Substitutions in a nanobody against an archaeal winged helix protein

The target is a winged helix DNA-binding protein from Candidatus Nanohaloarchaeota archaeon SVXNc.

Target sequence: MKSKTQSKARELFLKDKPTEIAIAVKRKPSLNARKISETTDTTYSHAVRVLNKMEKLDLLNSKRKGRSKKYSLTEKGDKLSEGLIETFGISPKESELERNLE

Starting nanobody, numbered sequentially along the chain: QVQLVESGGGSAQPGGSLRLSCAVSGSIDSILALGWFRQAPGKQRELVARIIKQNNRTNYADSVKGRFTISRDNGWNTVYLQSNSLKPEDSAVYYCNVLALNFEVIVVERYWGQGTQVTVSS

The predicted pose of the binder on its target:
């Protein structure tokens, strides 16, 4: 038997872009939706939809700062994102590349 | 909850082959990834191979690429590790591993089998 909640959460976290969005917020907290969509190469509307679903699941906090919302992971969201990174992997060499460029 | 039982371990000669199997039962719909880890005496447990349930994408440790193949049956009730061209350094306890999403608390949980010994003669 598959619950509707399991189906919705599975649909959200088994796709490439929602996982990438969670990882992007983990790597650089306090990004707005526009920056997250650019980082993950997805449309703004899709990023906003995913971010809203994650906030509804208590995985994100948002704060209004000026005209845009800024996003950060809750403790629950951080723990989930660690598991997603393990499952799907981290983008290759981002941390090493960032260190080398600075 | 997910339960894992490994089989297929044993002894092999260098250059030989073994096929490991892992029977998977329980909440299969929650599974994100299945894989094999190994641990030799005095070493840390290391990833050998992983397969992602939703897209069949696979990852291998560099030390086994080209020699080992992870696969599964159509229902994801069994995951396999075909281990060819075995070397003495492949000797270890091999563990089946599952990463599954707990939908009540929204966290990825790790499940492990009991392990099966692979011994490759020197």
């Amino acid at each position: 038997m598959k619950s509707k909640t399991q189906s919705k959460a599975r649909e959200l976290f088994l796709k490439d872009k929602p996982t990438e969005i969670a990882i992007a917020v983990k790597r650089k907290p306090s990004l707005n939706a526009r920056k997250i969509s650019e980082t993950t190469d997805t449309t703004y509307s899709h990023a906003v939809r995913v971010l809203n679903k994650m906030e509804k699941l208590d995985l994100l906090n948002s704060k209004r700062k000026g005209r845009s919302k800024k996003y950060s992971l809750t403790e629950k969201g951080d723990k989930l994102s660690e598991g997603l990174i393990e499952t799907f992997g981290i983008s290759p060499k981002e941390s090493e590349l960032e260190r080398n460029l600075e | 909850q997910v339960q894992l039982v490994e089989s297929g371990g044993g002894s092999a000669q260098p250059g030989g082959s073994l096929r490991l199997s892992c029977a998977v039962s329980g909440s299969i719909d929650s599974i994100l990834a299945l894989g094999w880890f190994r641990q030799a005496p005095g070493k840390q447990r290391e990833l050998v191979a992983r397969i992602i349930k939703q897209n069949n994408r696979t990852n291998y440790a560099d030390s086994v690429k080209g020699r080992f193949t992870i696969s599964r049956d159509n229902g994801w009730n069994t995951v396999y590790l075909q281990s060819n061209s075995l070397k003495p350094e492949d000797s270890a306890v091999y563990y089946c591993n599952v990463l599954a999403l707990n939908f009540e608390v929204i966290v990825v949980e790790r499940y492990w089998g009991q392990g099966t010994q692979v011994t490759v003669s020197s």

All structures and binding effects described here come from computation, and none has been measured.

Q: Is the predicted effect of p.Ile106Lys, in CDR3, on affinity positive, negative, or null?

A: Strongly negative. The binder's Ile106 rests against target Leu59, Lys76 and Leu80, whereas the lysine variant has no reliable pose. A positive charge probably fits poorly between two leucines and beside another lysine. The starting design remains the current lead.

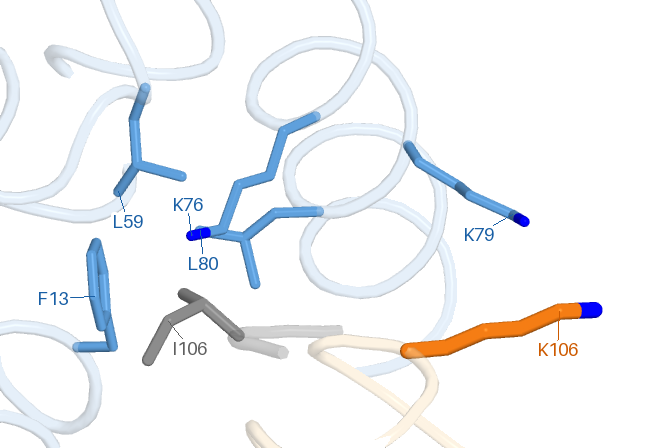
The p.Ile106Lys variant laid onto the earlier design's pose near target Leu59, Lys76 and Leu80, with the old side chain gray, the new one orange and target residues blue. Only one of the repeated predictions is pictured each time, with dashes for its possible hydrogen bonds; the discussion ignores those that don't recur across predictions.

Q: Is p.Ser30Thr, in CDR1, a predicted upgrade?

A: No, more of a sidegrade. Ser30 only grazes target Arg10, and threonine makes no lasting contact. The extra methyl group seems to matter little at the rim of the interface, and serine stays.

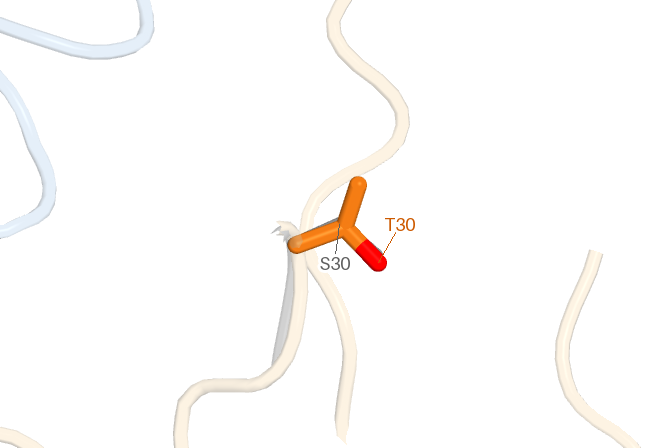
The p.Ser30Thr site, with the old binder laid onto the new pose and no target residue close enough to draw.

Q: Would you expect p.Leu32Val, in CDR1, to help this binder engage the target?

A: No, it should hinder engagement severely. Leu32 leans on Thr87 in a target helix, and with valine the complex cannot be placed with confidence. Valine is shorter and branches closer to the backbone, so either reach or shape could be responsible. Leucine is kept.

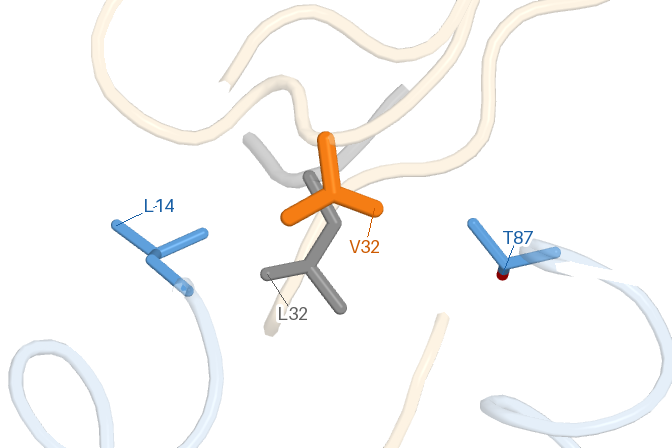
The p.Leu32Val substitution beside target Leu14 and Thr87.

Q: In the model, is the effect of p.Arg110Lys, in CDR3, on affinity positive, negative, or null?

A: Essentially null. Arg110 lies against target Glu86 and forms a salt bridge with it. Lysine keeps the bridge without the packing, while binder Gln54 picks up a contact with target Lys15. The positive charge appears to be what counts here. With nothing gained overall, the current lead retains arginine.

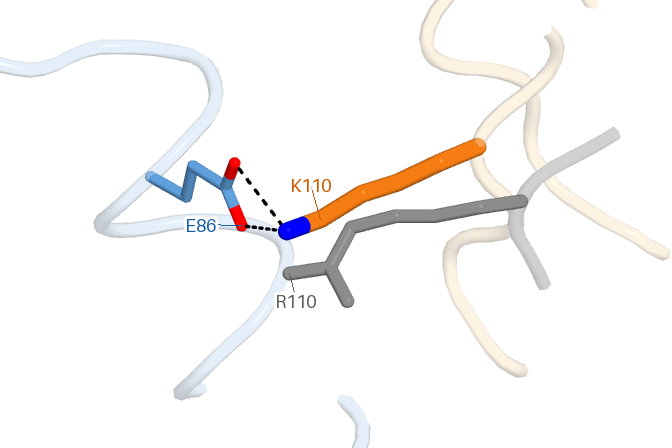
The p.Arg110Lys substitution beside target Glu86.

Q: Is p.Ile106Thr, in CDR3, an upgrade in predicted binding?

A: No, a downgrade. Isoleucine's fit against target Leu59, Lys76 and Leu80 gives way to an uncertain pose. Threonine keeps the branched shape but is smaller and carries a hydroxyl. It costs less than lysine does, yet both results suggest that this patch prefers a nonpolar partner, so Ile106 stays.

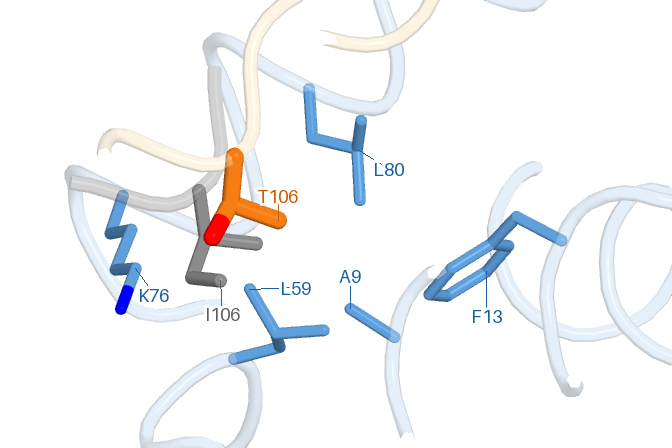
The p.Ile106Thr substitution among target Ala9, Phe13, Leu59, Lys76 and Leu80.

Q: Would you expect p.Leu32Ile, in CDR1, to help the binder engage?

A: No, it should hinder engagement, though less than valine does. Leucine touches target Thr87, but its isomer yields no dependable pose. Since the two are equal in size, shape is the likelier cause: isoleucine, like valine, branches at the beta carbon. The current lead is unchanged.

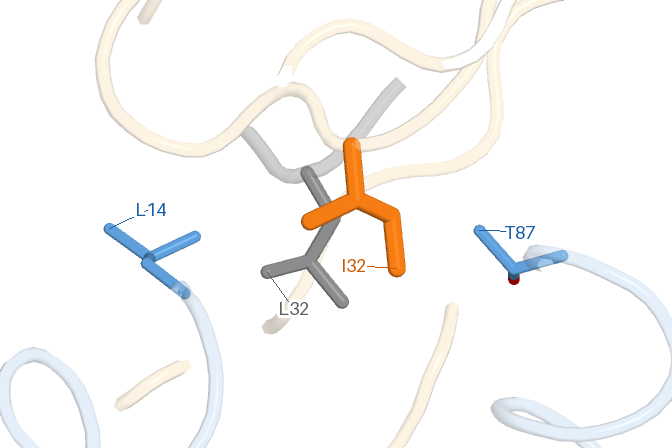
The p.Leu32Ile substitution beside target Leu14 and Thr87.

Q: Is the computed effect of p.Arg50Asp, in CDR2, on affinity positive, negative, or null?

A: Negative, by a wide margin. Arg50 holds target Glu86 through both a salt bridge and a hydrogen bond to its backbone. With aspartate, no convincing pose emerges. This short acid cannot replace either interaction and would probably repel the glutamate, so arginine remains.

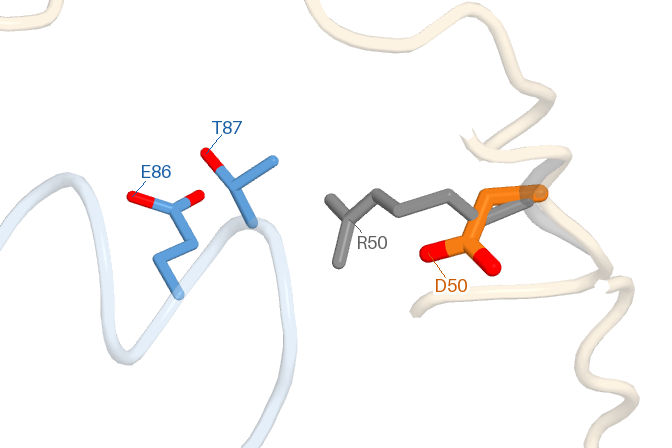
The p.Arg50Asp variant laid onto the earlier design's pose near target Glu86 and Thr87.

Q: Is p.Val108Pro, in CDR3, predicted to be an upgrade?

A: No, a steep downgrade. Val108 sits over target Gly83, where the absence of a side chain leaves room on the helix surface. The proline variant has no trustworthy pose. Proline changes the shape on offer, restricts the backbone and removes an amide hydrogen, any of which might spoil a close fit. Valine is retained.

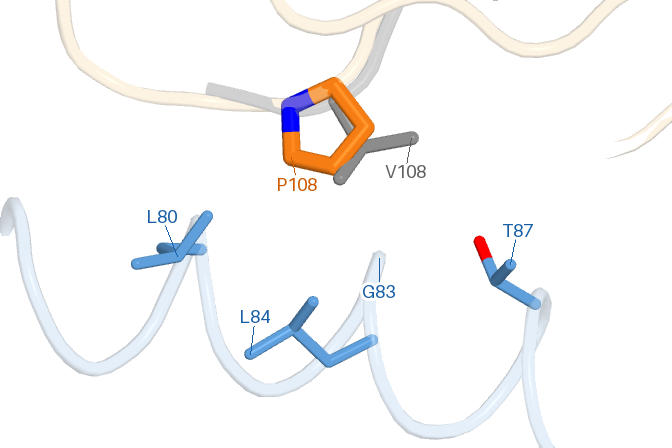
The p.Val108Pro variant laid onto the earlier design's pose near target Leu80, Gly83, Leu84 and Thr87.

Q: Would you expect p.Gln54Arg, in CDR2, to help the binder engage the target?

A: Yes, it should help. Gln54 simply rests on target Phe88. Arginine keeps that contact, packs against target Leu14 and Asp16, and forms a salt bridge with Asp16. It also hydrogen bonds to Thr19 and to the backbone of Phe13 and Lys15. A long side chain tipped with positive charge and several hydrogen bond donors seems well suited to this cluster of acceptors. The variant becomes the current lead.

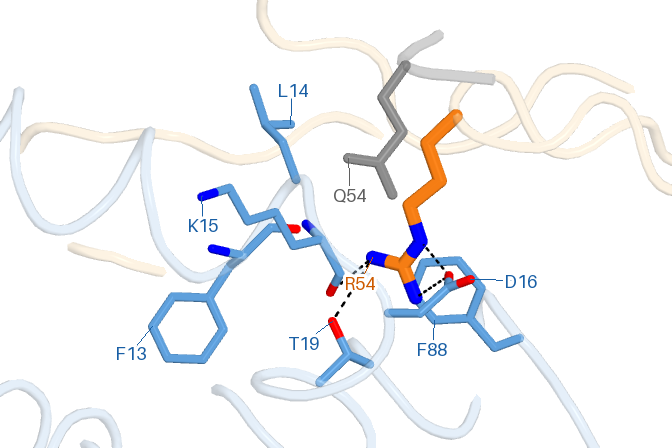
The p.Gln54Arg substitution among target Phe13, Leu14, Lys15, Asp16, Thr19 and Phe88.

Q: Is the predicted effect of p.Arg54Gly, in CDR2, on affinity positive, negative, or null?

A: Negative. Glycine makes no steady contact, giving up the salt bridge to target Asp16, the surrounding hydrogen bonds and the packing on Leu14 and Phe88. This supports the idea that the arginine side chain itself is useful, and it stays in the current lead.

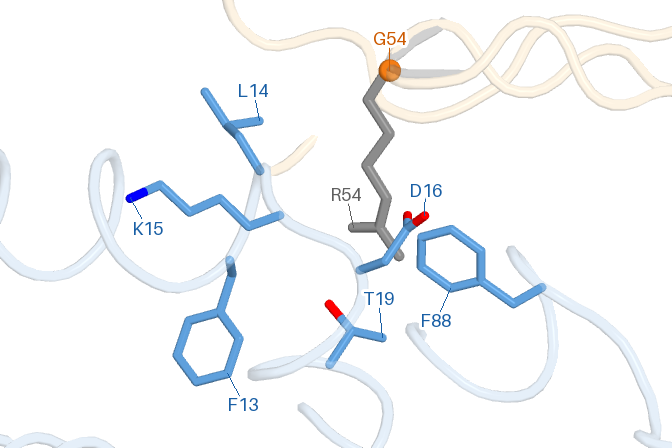
The p.Arg54Gly substitution among target Phe13, Leu14, Lys15, Asp16, Thr19 and Phe88.

Q: Is p.Ile52Ser, in CDR2, an upgrade according to the model?

A: No, a downgrade. Ile52 packs against target Phe88, which serine only brushes. A small polar side chain presumably covers the aromatic ring less well than a larger hydrophobic one. Isoleucine is kept.

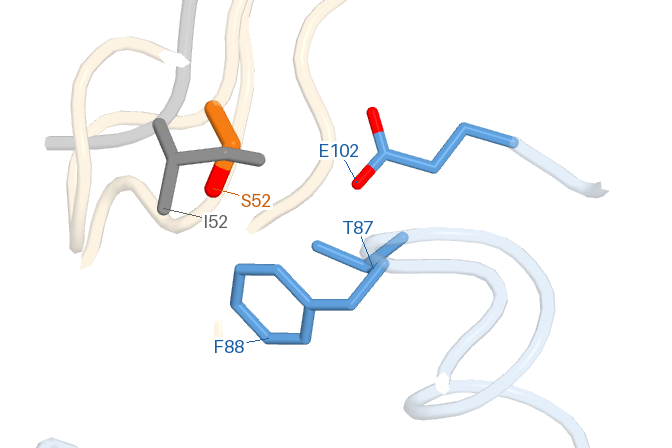
The p.Ile52Ser substitution near target Thr87, Phe88 and Glu102.

Q: Would you expect p.Val108Thr, in CDR3, to help engagement?

A: No, it should hinder engagement greatly. Valine lies against target Gly83, while threonine leaves the pose unresolved. The two have nearly the same shape, so the likely problem is a hydroxyl pressed into a nonpolar spot. Taken with proline, this suggests that both shape and polarity matter here. Val108 stays.

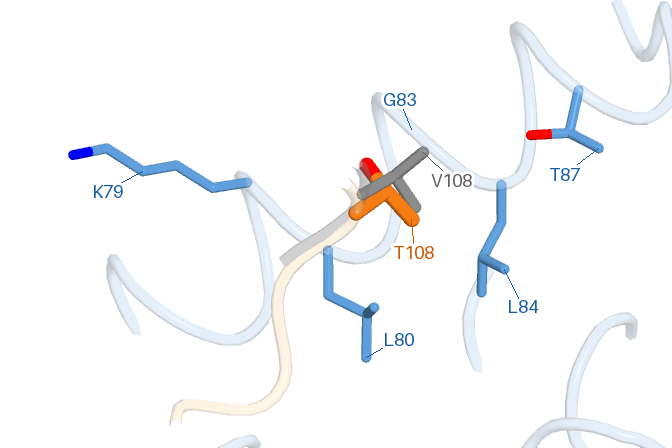
The p.Val108Thr substitution near target Lys79, Leu80, Gly83, Leu84 and Thr87.

Q: Is the modelled effect of p.Leu32Phe, in CDR1, on affinity positive, negative, or null?

A: About null. Leucine touches target Thr87, and phenylalanine extends that contact to Phe13, Leu84 and Phe88. The contacts do not explain why this brings no gain. Still, both tolerated residues are unbranched at the beta carbon, unlike valine and isoleucine, which fits a preference based on shape. The current lead keeps leucine.

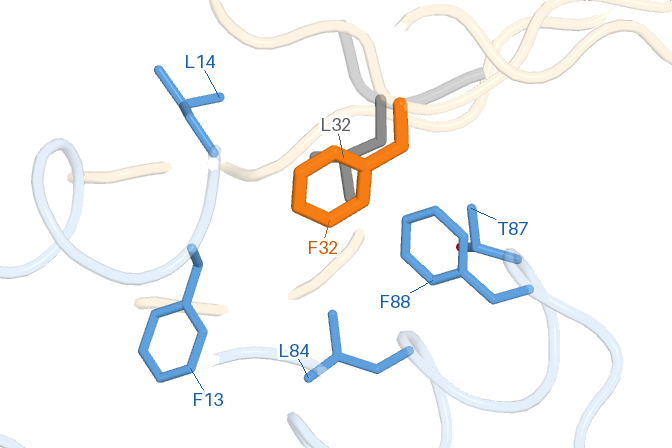
The p.Leu32Phe substitution among target Phe13, Leu14, Leu84, Thr87 and Phe88.

Q: Is p.Leu99Phe, in CDR3, a predicted upgrade?

A: Yes, an upgrade. Both side chains pack on target Glu86 and Thr87, though the ring may cover that stretch of helix more fully. Elsewhere, salt bridges appear from binder Asp29 to target Arg10 and from binder Arg57 to target Glu102, while binder Arg54 loses its hydrogen bond to the target's Lys15 backbone. The benefit may therefore come partly from a resettling of the whole interface. This variant is now the current lead.

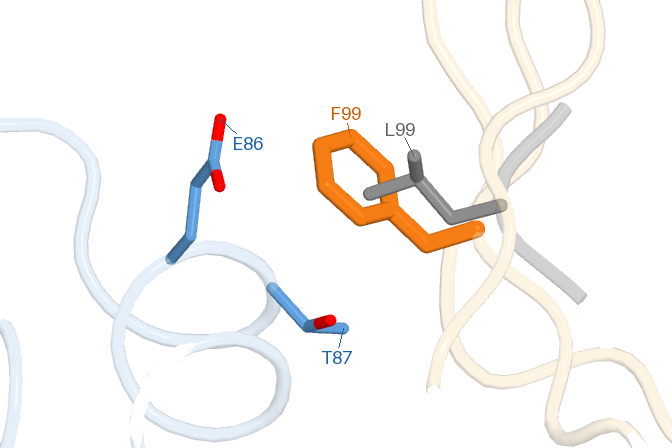
The p.Leu99Phe substitution beside target Glu86 and Thr87.

Q: Would you expect p.Asn56Gly, in CDR2, to help the binder engage?

A: No, predicted engagement seems unaffected. Neither asparagine nor glycine makes sustained contact with the target, so removing the side chain apparently costs little and gains little. Asn56 remains.

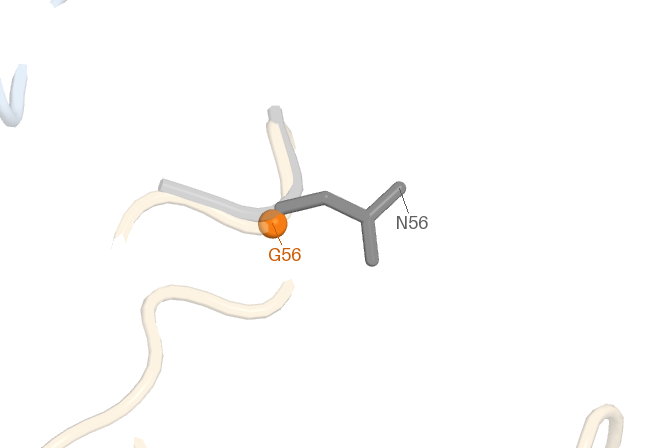
The p.Asn56Gly site, with no target residue close enough to draw.

Q: Is the computed effect of p.Asn55Phe, in CDR2, on affinity positive, negative, or null?

A: Negative. Asn55 hydrogen bonds to the backbone of target Asn100 and Glu102. Phenylalanine instead packs against target Asp16, Asn100 and Leu101. Binder Arg54 gains a hydrogen bond to the target's Leu14 backbone but stops packing on Asp16, and binder Arg50 and Ile52 lose contact with target Ile90 and Asn100, respectively. The ring probably sacrifices useful polar bonds and unsettles its neighbours, so asparagine is kept.

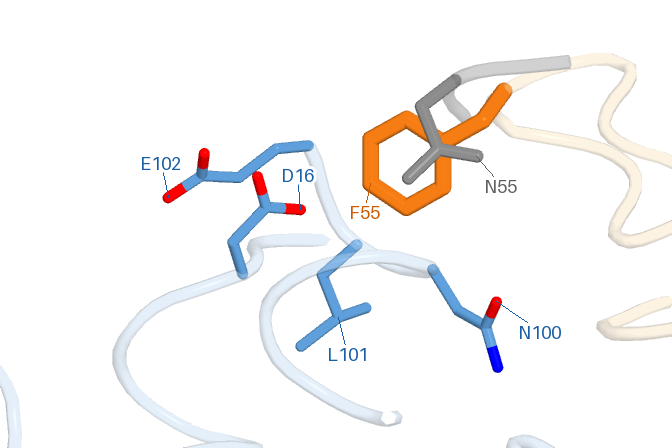
The p.Asn55Phe substitution among target Asp16, Asn100, Leu101 and Glu102.

The best design overall is p.Gln54Arg/p.Leu99Phe. It is predicted to bind far better than the starting nanobody, although its modelled interface carries only moderate confidence.

Final sequence: QVQLVESGGGSAQPGGSLRLSCAVSGSIDSILALGWFRQAPGKQRELVARIIKRNNRTNYADSVKGRFTISRDNGWNTVYLQSNSLKPEDSAVYYCNVFALNFEVIVVERYWGQGTQVTVSS

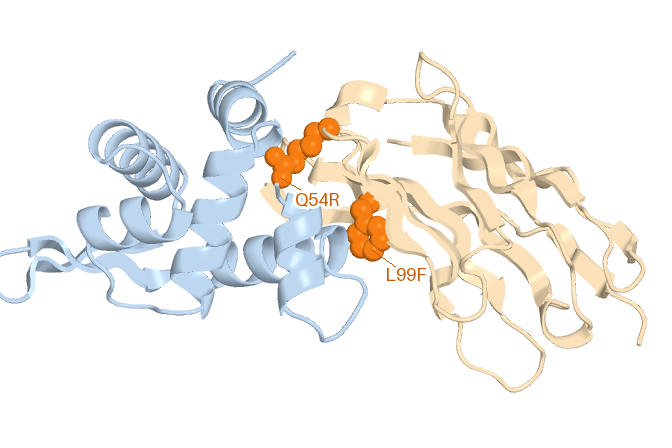
The whole final complex, with the target pale blue, the binder pale orange and the side chains changed by p.Gln54Arg/p.Leu99Phe shown as orange spheres.

So what does this target want from a binder? The predictions favor closely fitted hydrophobic side chains along the target helix that runs from Lys76 to Phe88. On the binder, that means isoleucine at 106 against target Leu59 and Leu80, valine at 108 over Gly83, phenylalanine at 99 on Glu86 and Thr87, and isoleucine at 52 on Phe88. Binder position 32, beside target Thr87, accepts leucine or phenylalanine.

Around this core, the predictions favor positive charges and hydrogen bond donors. Target Glu86 is served by arginine at binder position 50 and by arginine or lysine at 110. Arginine also suits position 54, although its partners shift: in the final model it packs on target Asp16 and Leu101 and hydrogen bonds to the Leu101 backbone, while binder Arg50 bonds to the backbone of target Glu86, Thr87 and Gly89. Asparagine at 55 supplies hydrogen bonds to the target's C-terminal backbone.

The predictions argue against polar side chains at binder positions 52, 106 and 108, proline at 108, beta branching at 32, an acid at 50, glycine at 54 and a bulky ring at 55. Positions 30 and 56 appear indifferent to the substitutions tried. As phenylalanine at 32 and at 55 shows, touching more target residues does not by itself improve predicted binding.